# Changing a minibinder against a Caldisphaera DUF371 domain-containing protein

Target sequence: MQEKEFISRWFTFKAYGHKNVRATHKTTIEITKDDYLTTRGDCIIGIKSEVSLNDFPKWLKEDIKKGNMILVVFCSKKNCDSLIGYGDSNLILNNETKIIFRKSNYIEPATALIKSNKAAADLDRNLIEELKNGGELIVMITTINFKIW

Starting binder, 93 residues: SLIRSLKRALRRDRRALKLKSPPGDHEMIKRAFEHAFEVEAAIIMELLRAAAGSEEELRRLEEEVAADLEEIDLEEELSEEDEAEVERMLRES

Backbone model:
């Protein structure tokens, strides 16, 4: 019987920046399928996302519900940044439009992870500047399962 | 063990990078994968530091990881079966 892999695959998708990206929100990061962004959306760093939370593959949703550590990488053309957060068995993982990463423990349907070490305000400003110029955003997500069977 | 699993993930993902050579418009995606590997490796090394229990054990683990990655870099091209498996894994991600 094959030993089960405890380090996950990467889930990758694309979104886009926008001239109104500010990324000044101190507690969350949001990526949305919406095709618009006003300056009031200060947690949003990507619009026109290829996916919402509903499009996360089954393996990723399962790992998140186990409470695994989650790694998220954000890359524009020239700059990358990353964060660490955690899943939780109470996460709902059910939203047609949004993906939200939170520093707090707050859970709603669009919450993909909690206890993030970074919010929008903490992301590299060079990355944000590229997104303000309308650049492409690549998002990559994986999980690490610390359990040893 | 945890250490074995972390090292296996690094080897897998390093091999995947050897296969990712997209032309033209895919260069950004390749660079993102390279960065993702660097992030994964840094986090895995931090986890190994927590598991090591001493600076000497950590140094040994760091040397072992470096040797493992160098060995993969020196390996011949992956077989068609290995390439297909890696591409399937990436496609499903």
């Amino acid at each position: 019987m094959q030993e089960k892999e405890f380090i996950s695959r990467w889930f990758t998708f694309k979104a886009y920046g926008h001239k109104n990206v500010r990324a000044t929100h101190k507690t969350t990061i949001e990526i949305t399928k919406d095709d618009y962004l006003t300056t009031r959306g200060d947690c949003i760093i990507g619009i026109k996302s290829e996916v919402s939370l509903n499009d996360f593959p089954k393996w990723l949703k399962e790992d998140i519900k186990k409470g695994n550590m989650i790694l998220v990488v954000f890359c524009s053309k020239k700059n990358c940044d990353s964060l660490i957060g955690y899943g939780d068995s109470n996460l709902i993982l059910n939203n047609e439009t949004k993906i939200i990463f939170r520093k707090s423990n707050y859970i709603e349907p669009a919450t993909a992870l909690i206890k993030s070490n970074k919010a929008a305000a903490d992301l590299d400003r060079n990355l944000i500047e590229e997104l303000k110029n309308g650049g492409e955003l690549i998002v990559m997500i994986t999980t690490i399962n610390f359990k040893i069977w | 063990s945890l250490i074995r699993s972390l090292k296996r993930a690094l080897r897998r993902d390093r091999r995947a990078l050897k296969l990712k050579s997209p032309p033209g418009d895919h260069e950004m995606i390749k660079r993102a994968f390279e960065h993702a590997f660097e992030v994964e490796a840094a986090i895995i090394m931090e986890l190994l530091r927590a598991a090591a229990g001493s600076e000497e054990e950590l140094r040994r683990l760091e040397e072992e990881v470096a040797a493992d990655l160098e060995e993969i870099d020196l390996e011949e091209e992956l077989s068609e079966e290995d390439e297909a498996e890696v591409e399937r894994m990436l496609r499903e991600s």

All structures and outcomes here come from computer prediction, not measurement, and real binding may differ.

## Round 1: L2P/A9L/V39A

Would the L2P/A9L/V39A variant bind more weakly than the starting design, or more strongly?

Prediction: Probably neither, so the starting design remains the current lead. Binder Pro2 meets target Ile148 where leucine met Phe146. Binder Leu9 reaches target Ser8, and binder Ala39 rests against target Leu71, both replacing residues that only grazed the surface. Contacts are rearranged without a net benefit.

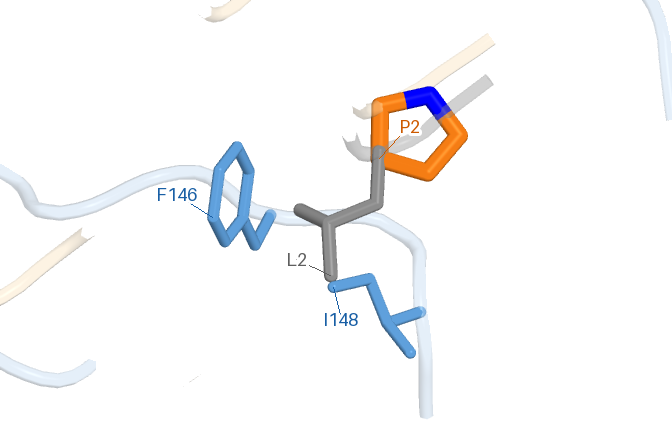
L2P near target Phe146 and Ile148, with the old side chain gray, the new one orange and target residues blue. Here and below, any dashes link polar atoms that lie close in one sampled model; the text follows the consensus of the predictions, so the two can differ.

## Round 2: S5V/A32F

Does S5V/A32F cost anything in binding?

Prediction: Yes, a great deal, and no reliable complex emerges. In the current lead, binder Ser5 touches target Phe6, and binder Ala32 nestles against target Cys75 and Ile138. A phenyl ring may be too bulky for alanine's spot, though neither swap is tested alone.

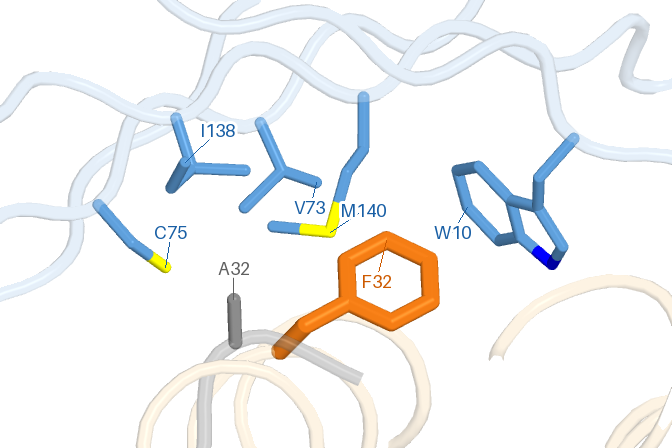
A32F among target Val73, Cys75, Ile138 and Met140.

## Round 3: I43R

Would you expect I43R to loosen the binder's hold?

Prediction: Yes, it loosens, and the binder's placement becomes uncertain. Binder Ile43 lies against target Leu71 and Ile84. Arginine probably fares poorly because it brings a charge into this greasy patch.

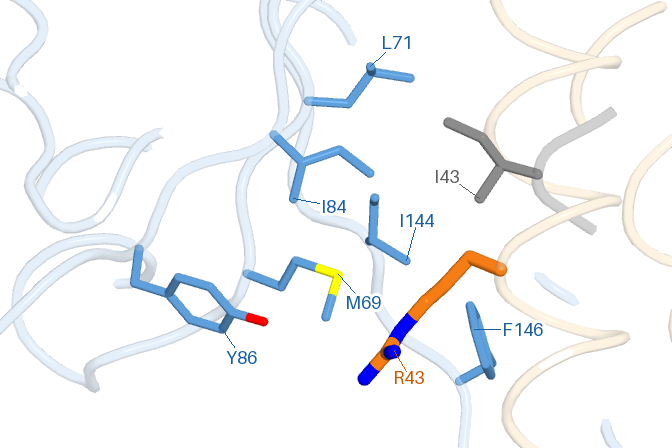
I43R near target Met69, Leu71 and Ile84.

## Round 4: F33L

Which direction does binding move with F33L?

Prediction: Sharply upward, and this variant becomes the current lead. Binder Phe33 touched target Met140; leucine keeps that contact and adds target Trp10. Binder Leu90 also reaches Trp10, and binder His35 meets target Ser82. A smaller, still hydrophobic side chain seems to let the surfaces fit together better.

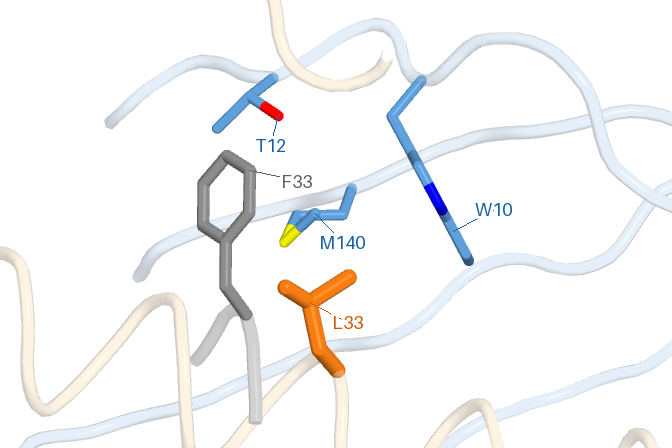
F33L beside target Trp10 and Met140.

## Round 5: L17H

Would the L17H variant bind more weakly than the current lead, or more strongly?

Prediction: Much more weakly, so Leu17 stays. Neither leucine nor histidine at binder position 17 touches the target consistently, so direct contacts do not explain the drop. The effect may be indirect, since the new contacts of binder His35 and Leu90 disappear.

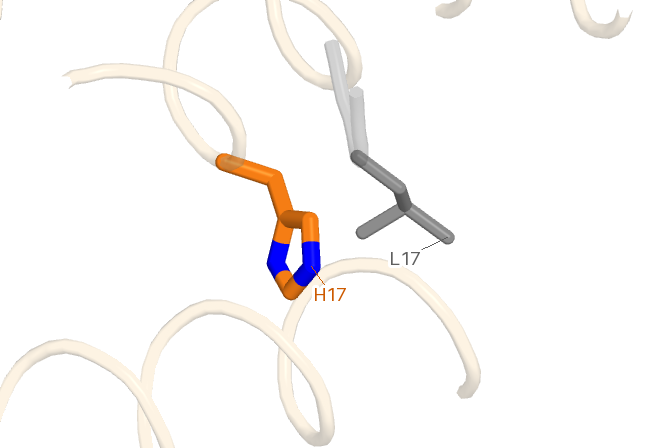
L17H, with no target residue near enough to show.

## Round 6: M89R

Is there a price in binding for M89R?

Prediction: Yes, binding is lost, and the swap is dropped. Binder Met89 leans on target Ile7 and forms a backbone-to-backbone hydrogen bond with target Trp10. Arginine only brushes those residues and loses the bond, suggesting that methionine's nonpolar chain helps seat this part of the binder.

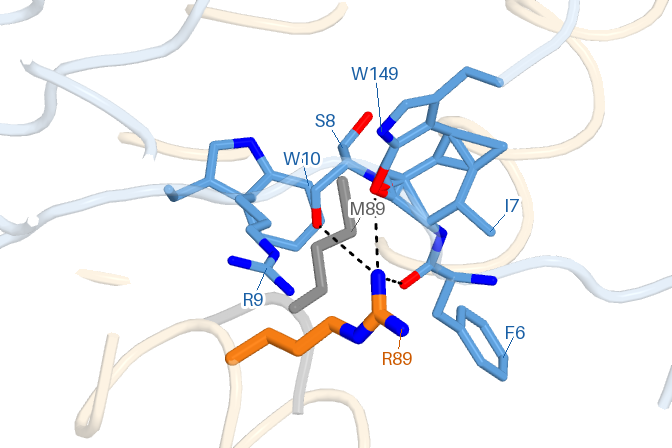
M89R near target Ile7, Arg9 and Trp10.

## Round 7: A32M

Should A32M loosen the binder's grip?

Prediction: Yes, considerably. Binder Ala32 touches target Met140 in the current lead, and methionine also reaches target Val73, Cys75 and Ile138. But the binder moves, and its Arg31, Leu33 and Leu90 lose contacts. The longer side chain probably acts as a wedge, gaining contacts at the expense of the overall fit.

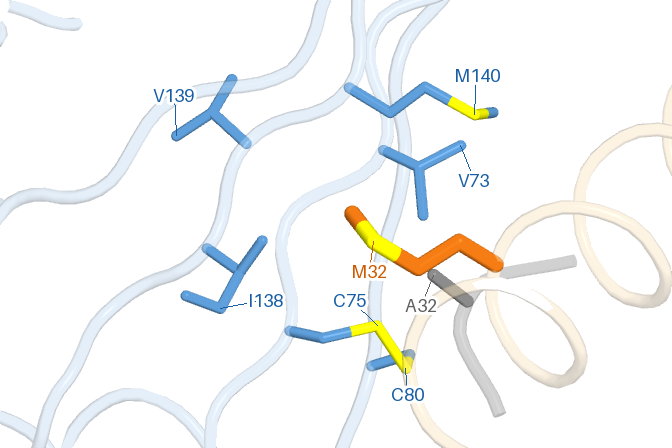
A32M among target Val73, Cys75, Ile138 and Met140.

## Round 8: L33K

Which way does L33K take binding?

Prediction: Downward, so Leu33 stays. Binder Lys33 still touches target Met140 but loses Trp10, and the repositioned binder brings its Asp13 near the like charge of target Glu5. This hydrophobic spot appears to suit leucine better than a chain with a charged tip.

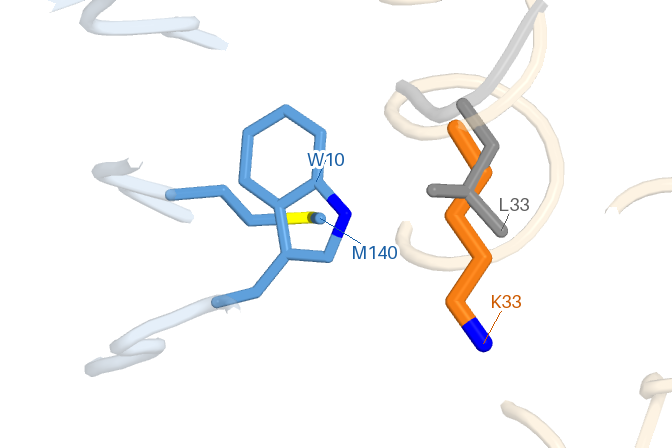
L33K beside target Trp10 and Met140.

## Round 9: L17H/M28R

Would the L17H/M28R variant be a weaker binder than the current lead, or a stronger one?

Prediction: Far weaker, with no dependable binding arrangement. The current lead's Met28 lies against target Ser76, Lys77 and Ile138, while its Leu17 makes no lasting target contact. L17H alone is already very damaging in this design, so the result says little about arginine at 28.

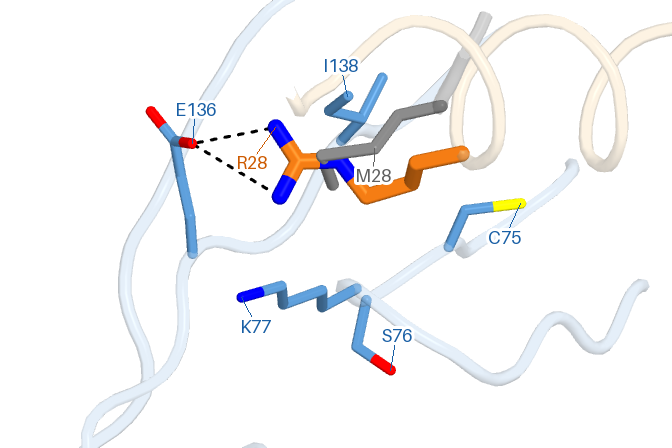
M28R near target Ser76, Lys77, Glu136 and Ile138.

## Round 10: D13E/I29L

Does D13E/I29L sacrifice any binding?

Prediction: No, it gains binding and becomes the current lead. Binder Asp13 and Ile29 only skimmed the target, whereas the longer Glu13 reaches target Trp10 and Leu29 settles against target Ile138. As the binder moves, its Leu10 meets Trp10, while its Leu33 and Leu90 leave that ring. Better reach and shape may both help, but the swaps' contributions cannot be separated.

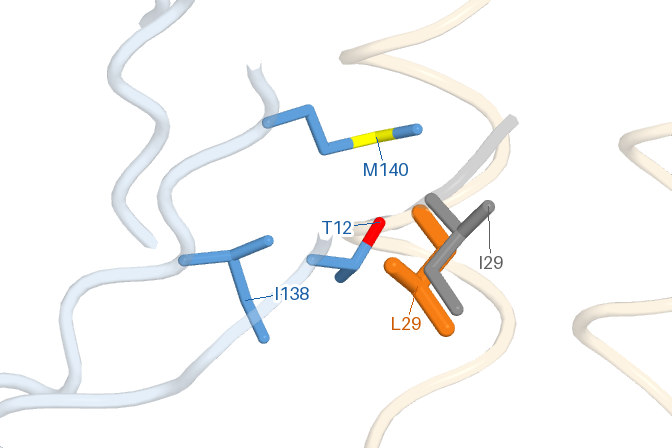
I29L near target Thr12, Ile138 and Met140.

## Round 11: E13S/L17G/L33F

Would you expect E13S/L17G/L33F to slacken the hold on the target?

Prediction: Yes, greatly. In the current lead, binder Glu13 touches target Trp10, and binder Leu17 now touches target Met140. Serine and glycine lose these contacts, although binder Phe33 keeps leucine's contact with Met140. The binder repositions, and its Leu10 leaves Trp10. Shortening the side chains on helix 1 is a plausible cause, though Phe33 may contribute.

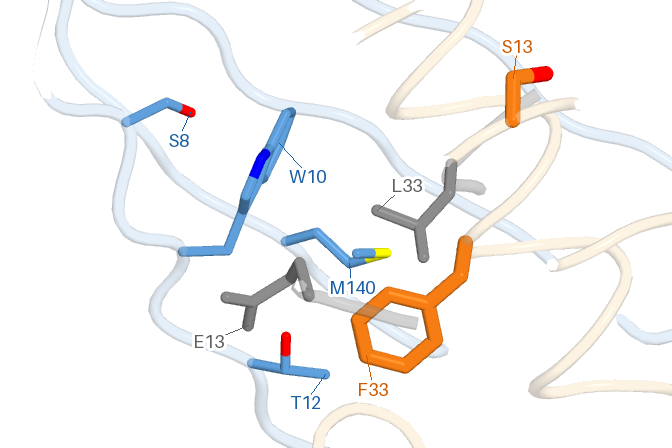
L33F and E13S near target Ser8, Trp10 and Met140.

## Round 12: E13Q/L17A

Where does binding go with E13Q/L17A?

Prediction: Steeply downward. Binder Gln13 and Ala17 lose the contacts with target Trp10 and Met140, and binder Leu10 again comes off Trp10. Leu33 is unchanged this time, so swaps at 13 and 17 suffice for a large loss, though either could be chiefly responsible.

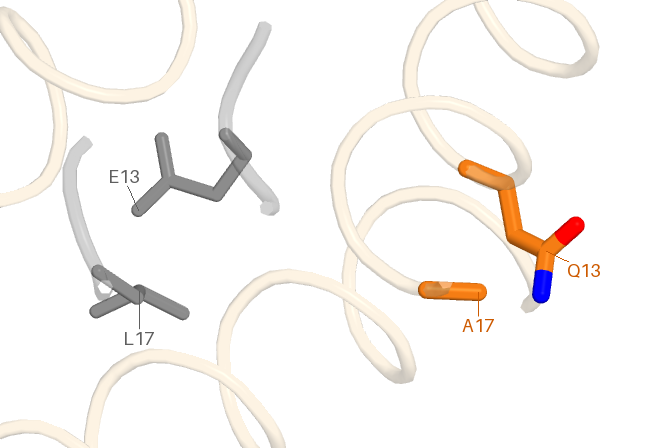
E13Q and L17A, with the old binder overlaid on the new pose and no target residue near enough to show.

## Round 13: A9R/A32G/E40Q

Would the A9R/A32G/E40Q variant bind less tightly than the current lead, or more tightly?

Prediction: About equally, and the swaps are not kept. Binder Arg9 reaches target Ile7, while binder Gly32 has only a light touch where alanine met target Cys75 and Met140. Binder Gln40 keeps glutamate's contacts with target Leu71 and Phe146 but loses Ile144. Small gains and losses may cancel.

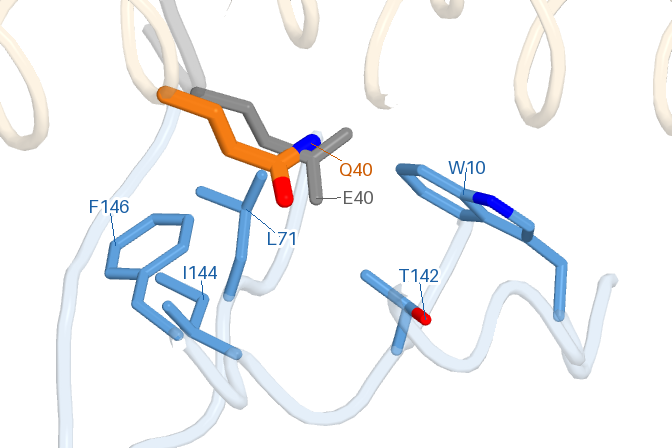
E40Q near target Leu71, Ile144 and Phe146.

## Round 14: D25Y/L47W

Does D25Y/L47W cost any binding?

Prediction: No, binding roughly holds, and the current lead stays. Binder Asp25 forms a salt bridge with target Lys14 but sits near the like charge of target Glu136. Tyrosine hydrogen-bonds to both, perhaps an even trade. At binder position 47, tryptophan meets target Phe146 where leucine met Ile148, exchanging one hydrophobic partner for another.

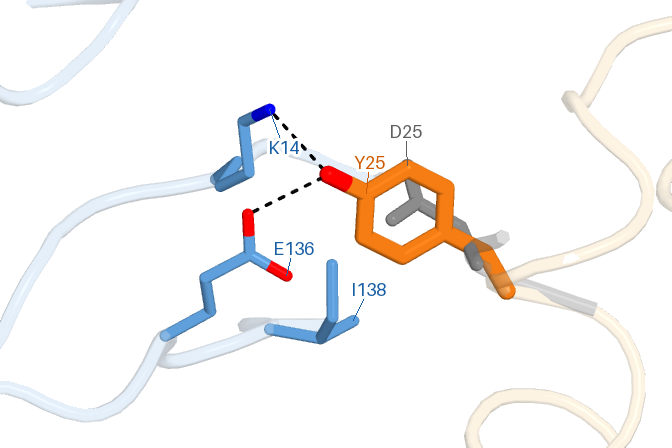
D25Y near target Lys14, Glu136 and Ile138.

## Round 15: L6Y/L29Q

Is L6Y/L29Q likely to loosen the binder's hold?

Prediction: Yes, it loosens. Binder Tyr6 touches target Phe6 as leucine did, but binder Gln29 gives up target Ile138 and only grazes Met140. Binder Ala36 also loses target Trp10. A polar amide facing hydrophobic residues is the likelier cause, though Tyr6 may share responsibility.

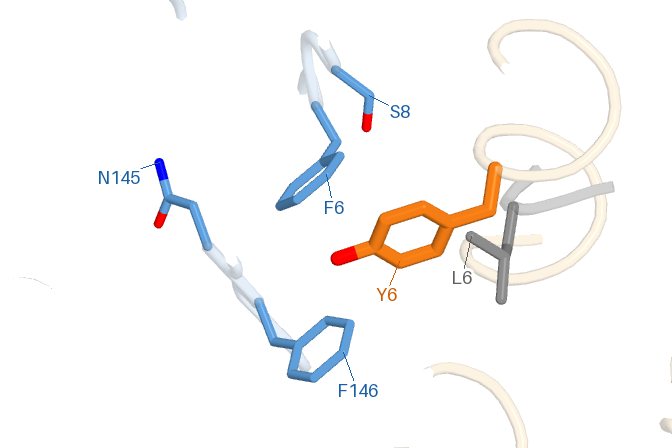
L6Y near target Phe6, Ser8 and Phe146.

## Round 16: E40D

In which direction does E40D move binding?

Prediction: Nowhere much, so Glu40 stays. Binder Asp40 keeps target Leu71 and trades Ile144 and Phe146 for Trp10 as the binder resettles. Like glutamate and glutamine, aspartate offers a polar tip to nonpolar neighbours, which may be why there is little to choose among them.

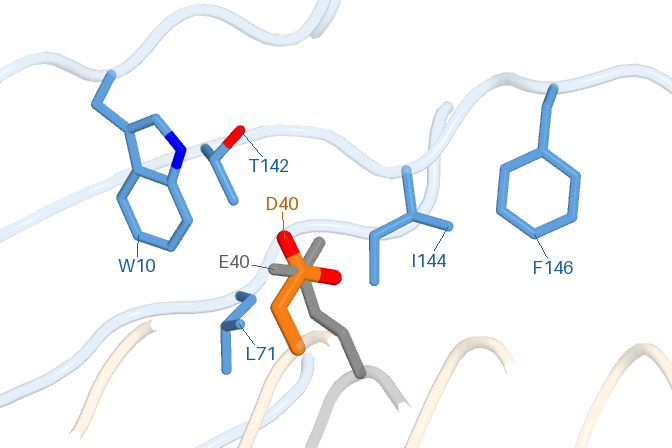
E40D near target Trp10, Leu71, Ile144 and Phe146.

## Round 17: L17H/M28R/E40L

Would the L17H/M28R/E40L variant bind more weakly than the current lead, or more strongly?

Prediction: More strongly, and it becomes the current lead. Binder Leu40 replaces an acid in a hydrophobic patch, keeping target Leu71 and Ile144, losing Phe146 and gaining Phe6 and Ile7. Binder Arg28 retains methionine's neighbours and adds a salt bridge to target Glu136, plus a hydrogen bond to its backbone. Binder His17 preserves the contact with target Met140.

L17H/M28R fares badly in round 9, so context matters. The difference could come from E40L, from the inherited D13E/I29L, or from both.

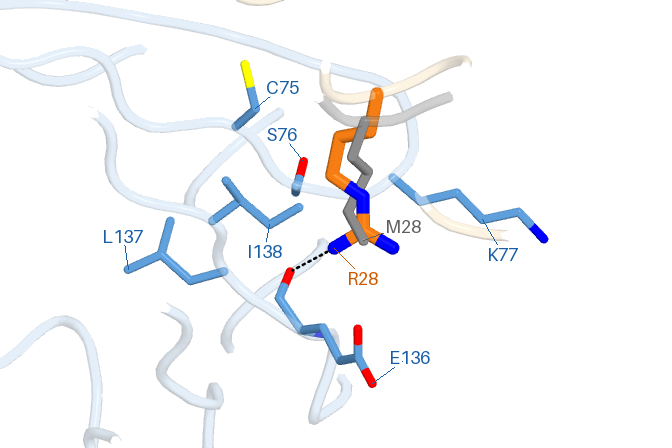
M28R near target Cys75, Lys77, Glu136 and Ile138.

## Round 18: D25R

Does D25R give up any binding?

Prediction: Yes, binding falls, so Asp25 stays. Binder Arg25 keeps target Ile138 and pairs with target Glu50 instead of Lys14. Farther away, binder Arg12 loses its salt bridge with target Glu5, and binder Leu6 and Leu40 leave target Ile7. A positive charge may sit poorly near target Lys14, which aspartate and tyrosine can both bond with.

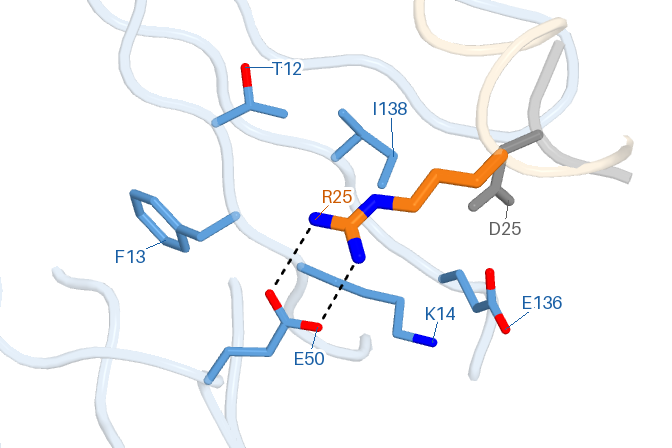
D25R near target Lys14, Glu50, Glu136 and Ile138.

## What the predictions favor

The best design comes from round 17 and carries D13E/L17H/M28R/I29L/F33L/E40L. It is predicted to bind far better than the start, with a confidently modelled interface.

Final sequence: SLIRSLKRALRRERRAHKLKSPPGDHERLKRALEHAFEVLAAIIMELLRAAAGSEEELRRLEEEVAADLEEIDLEEELSEEDEAEVERMLRES

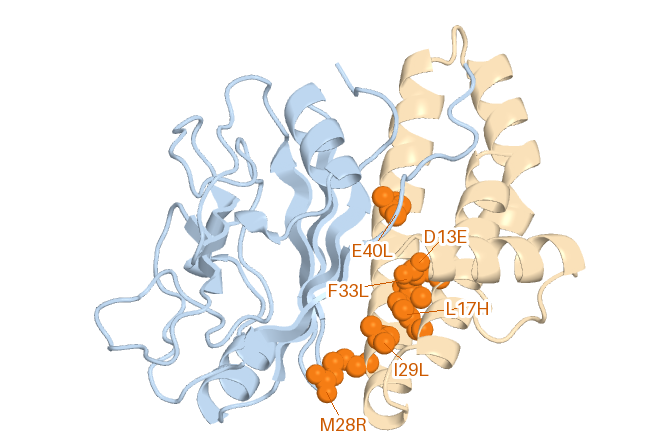
The final complex, with the target pale blue, the binder pale orange and side chains that differ from the start as orange spheres.

The predictions favor a well-fitted hydrophobic face, carried mostly by the binder's second helix. Binder Leu29 meets target Ile138, Leu33 and Ala36 meet target Trp10, and Leu40, Ile43 and Leu47 cover the patch formed by target Phe6, Leu71, Ile84 and Phe146. From helix 1, binder Leu10 and Glu13 reach target Trp10. Binder position 17 seems to need enough bulk to reach target Met140, with histidine working only in the later context.

Polar partners complete the modelled interface: binder Arg12 with target Glu5, Asp25 with target Lys14, Arg28 with target Glu136, Arg31 with the backbone of target Lys77, and His35 with target Ser82.

The predictions favor keeping binder position 32 small and retaining Met89. They argue against phenylalanine or lysine at 33, arginine at 25 or 43 and, less certainly, glutamine at 29 or short side chains at 13 and 17.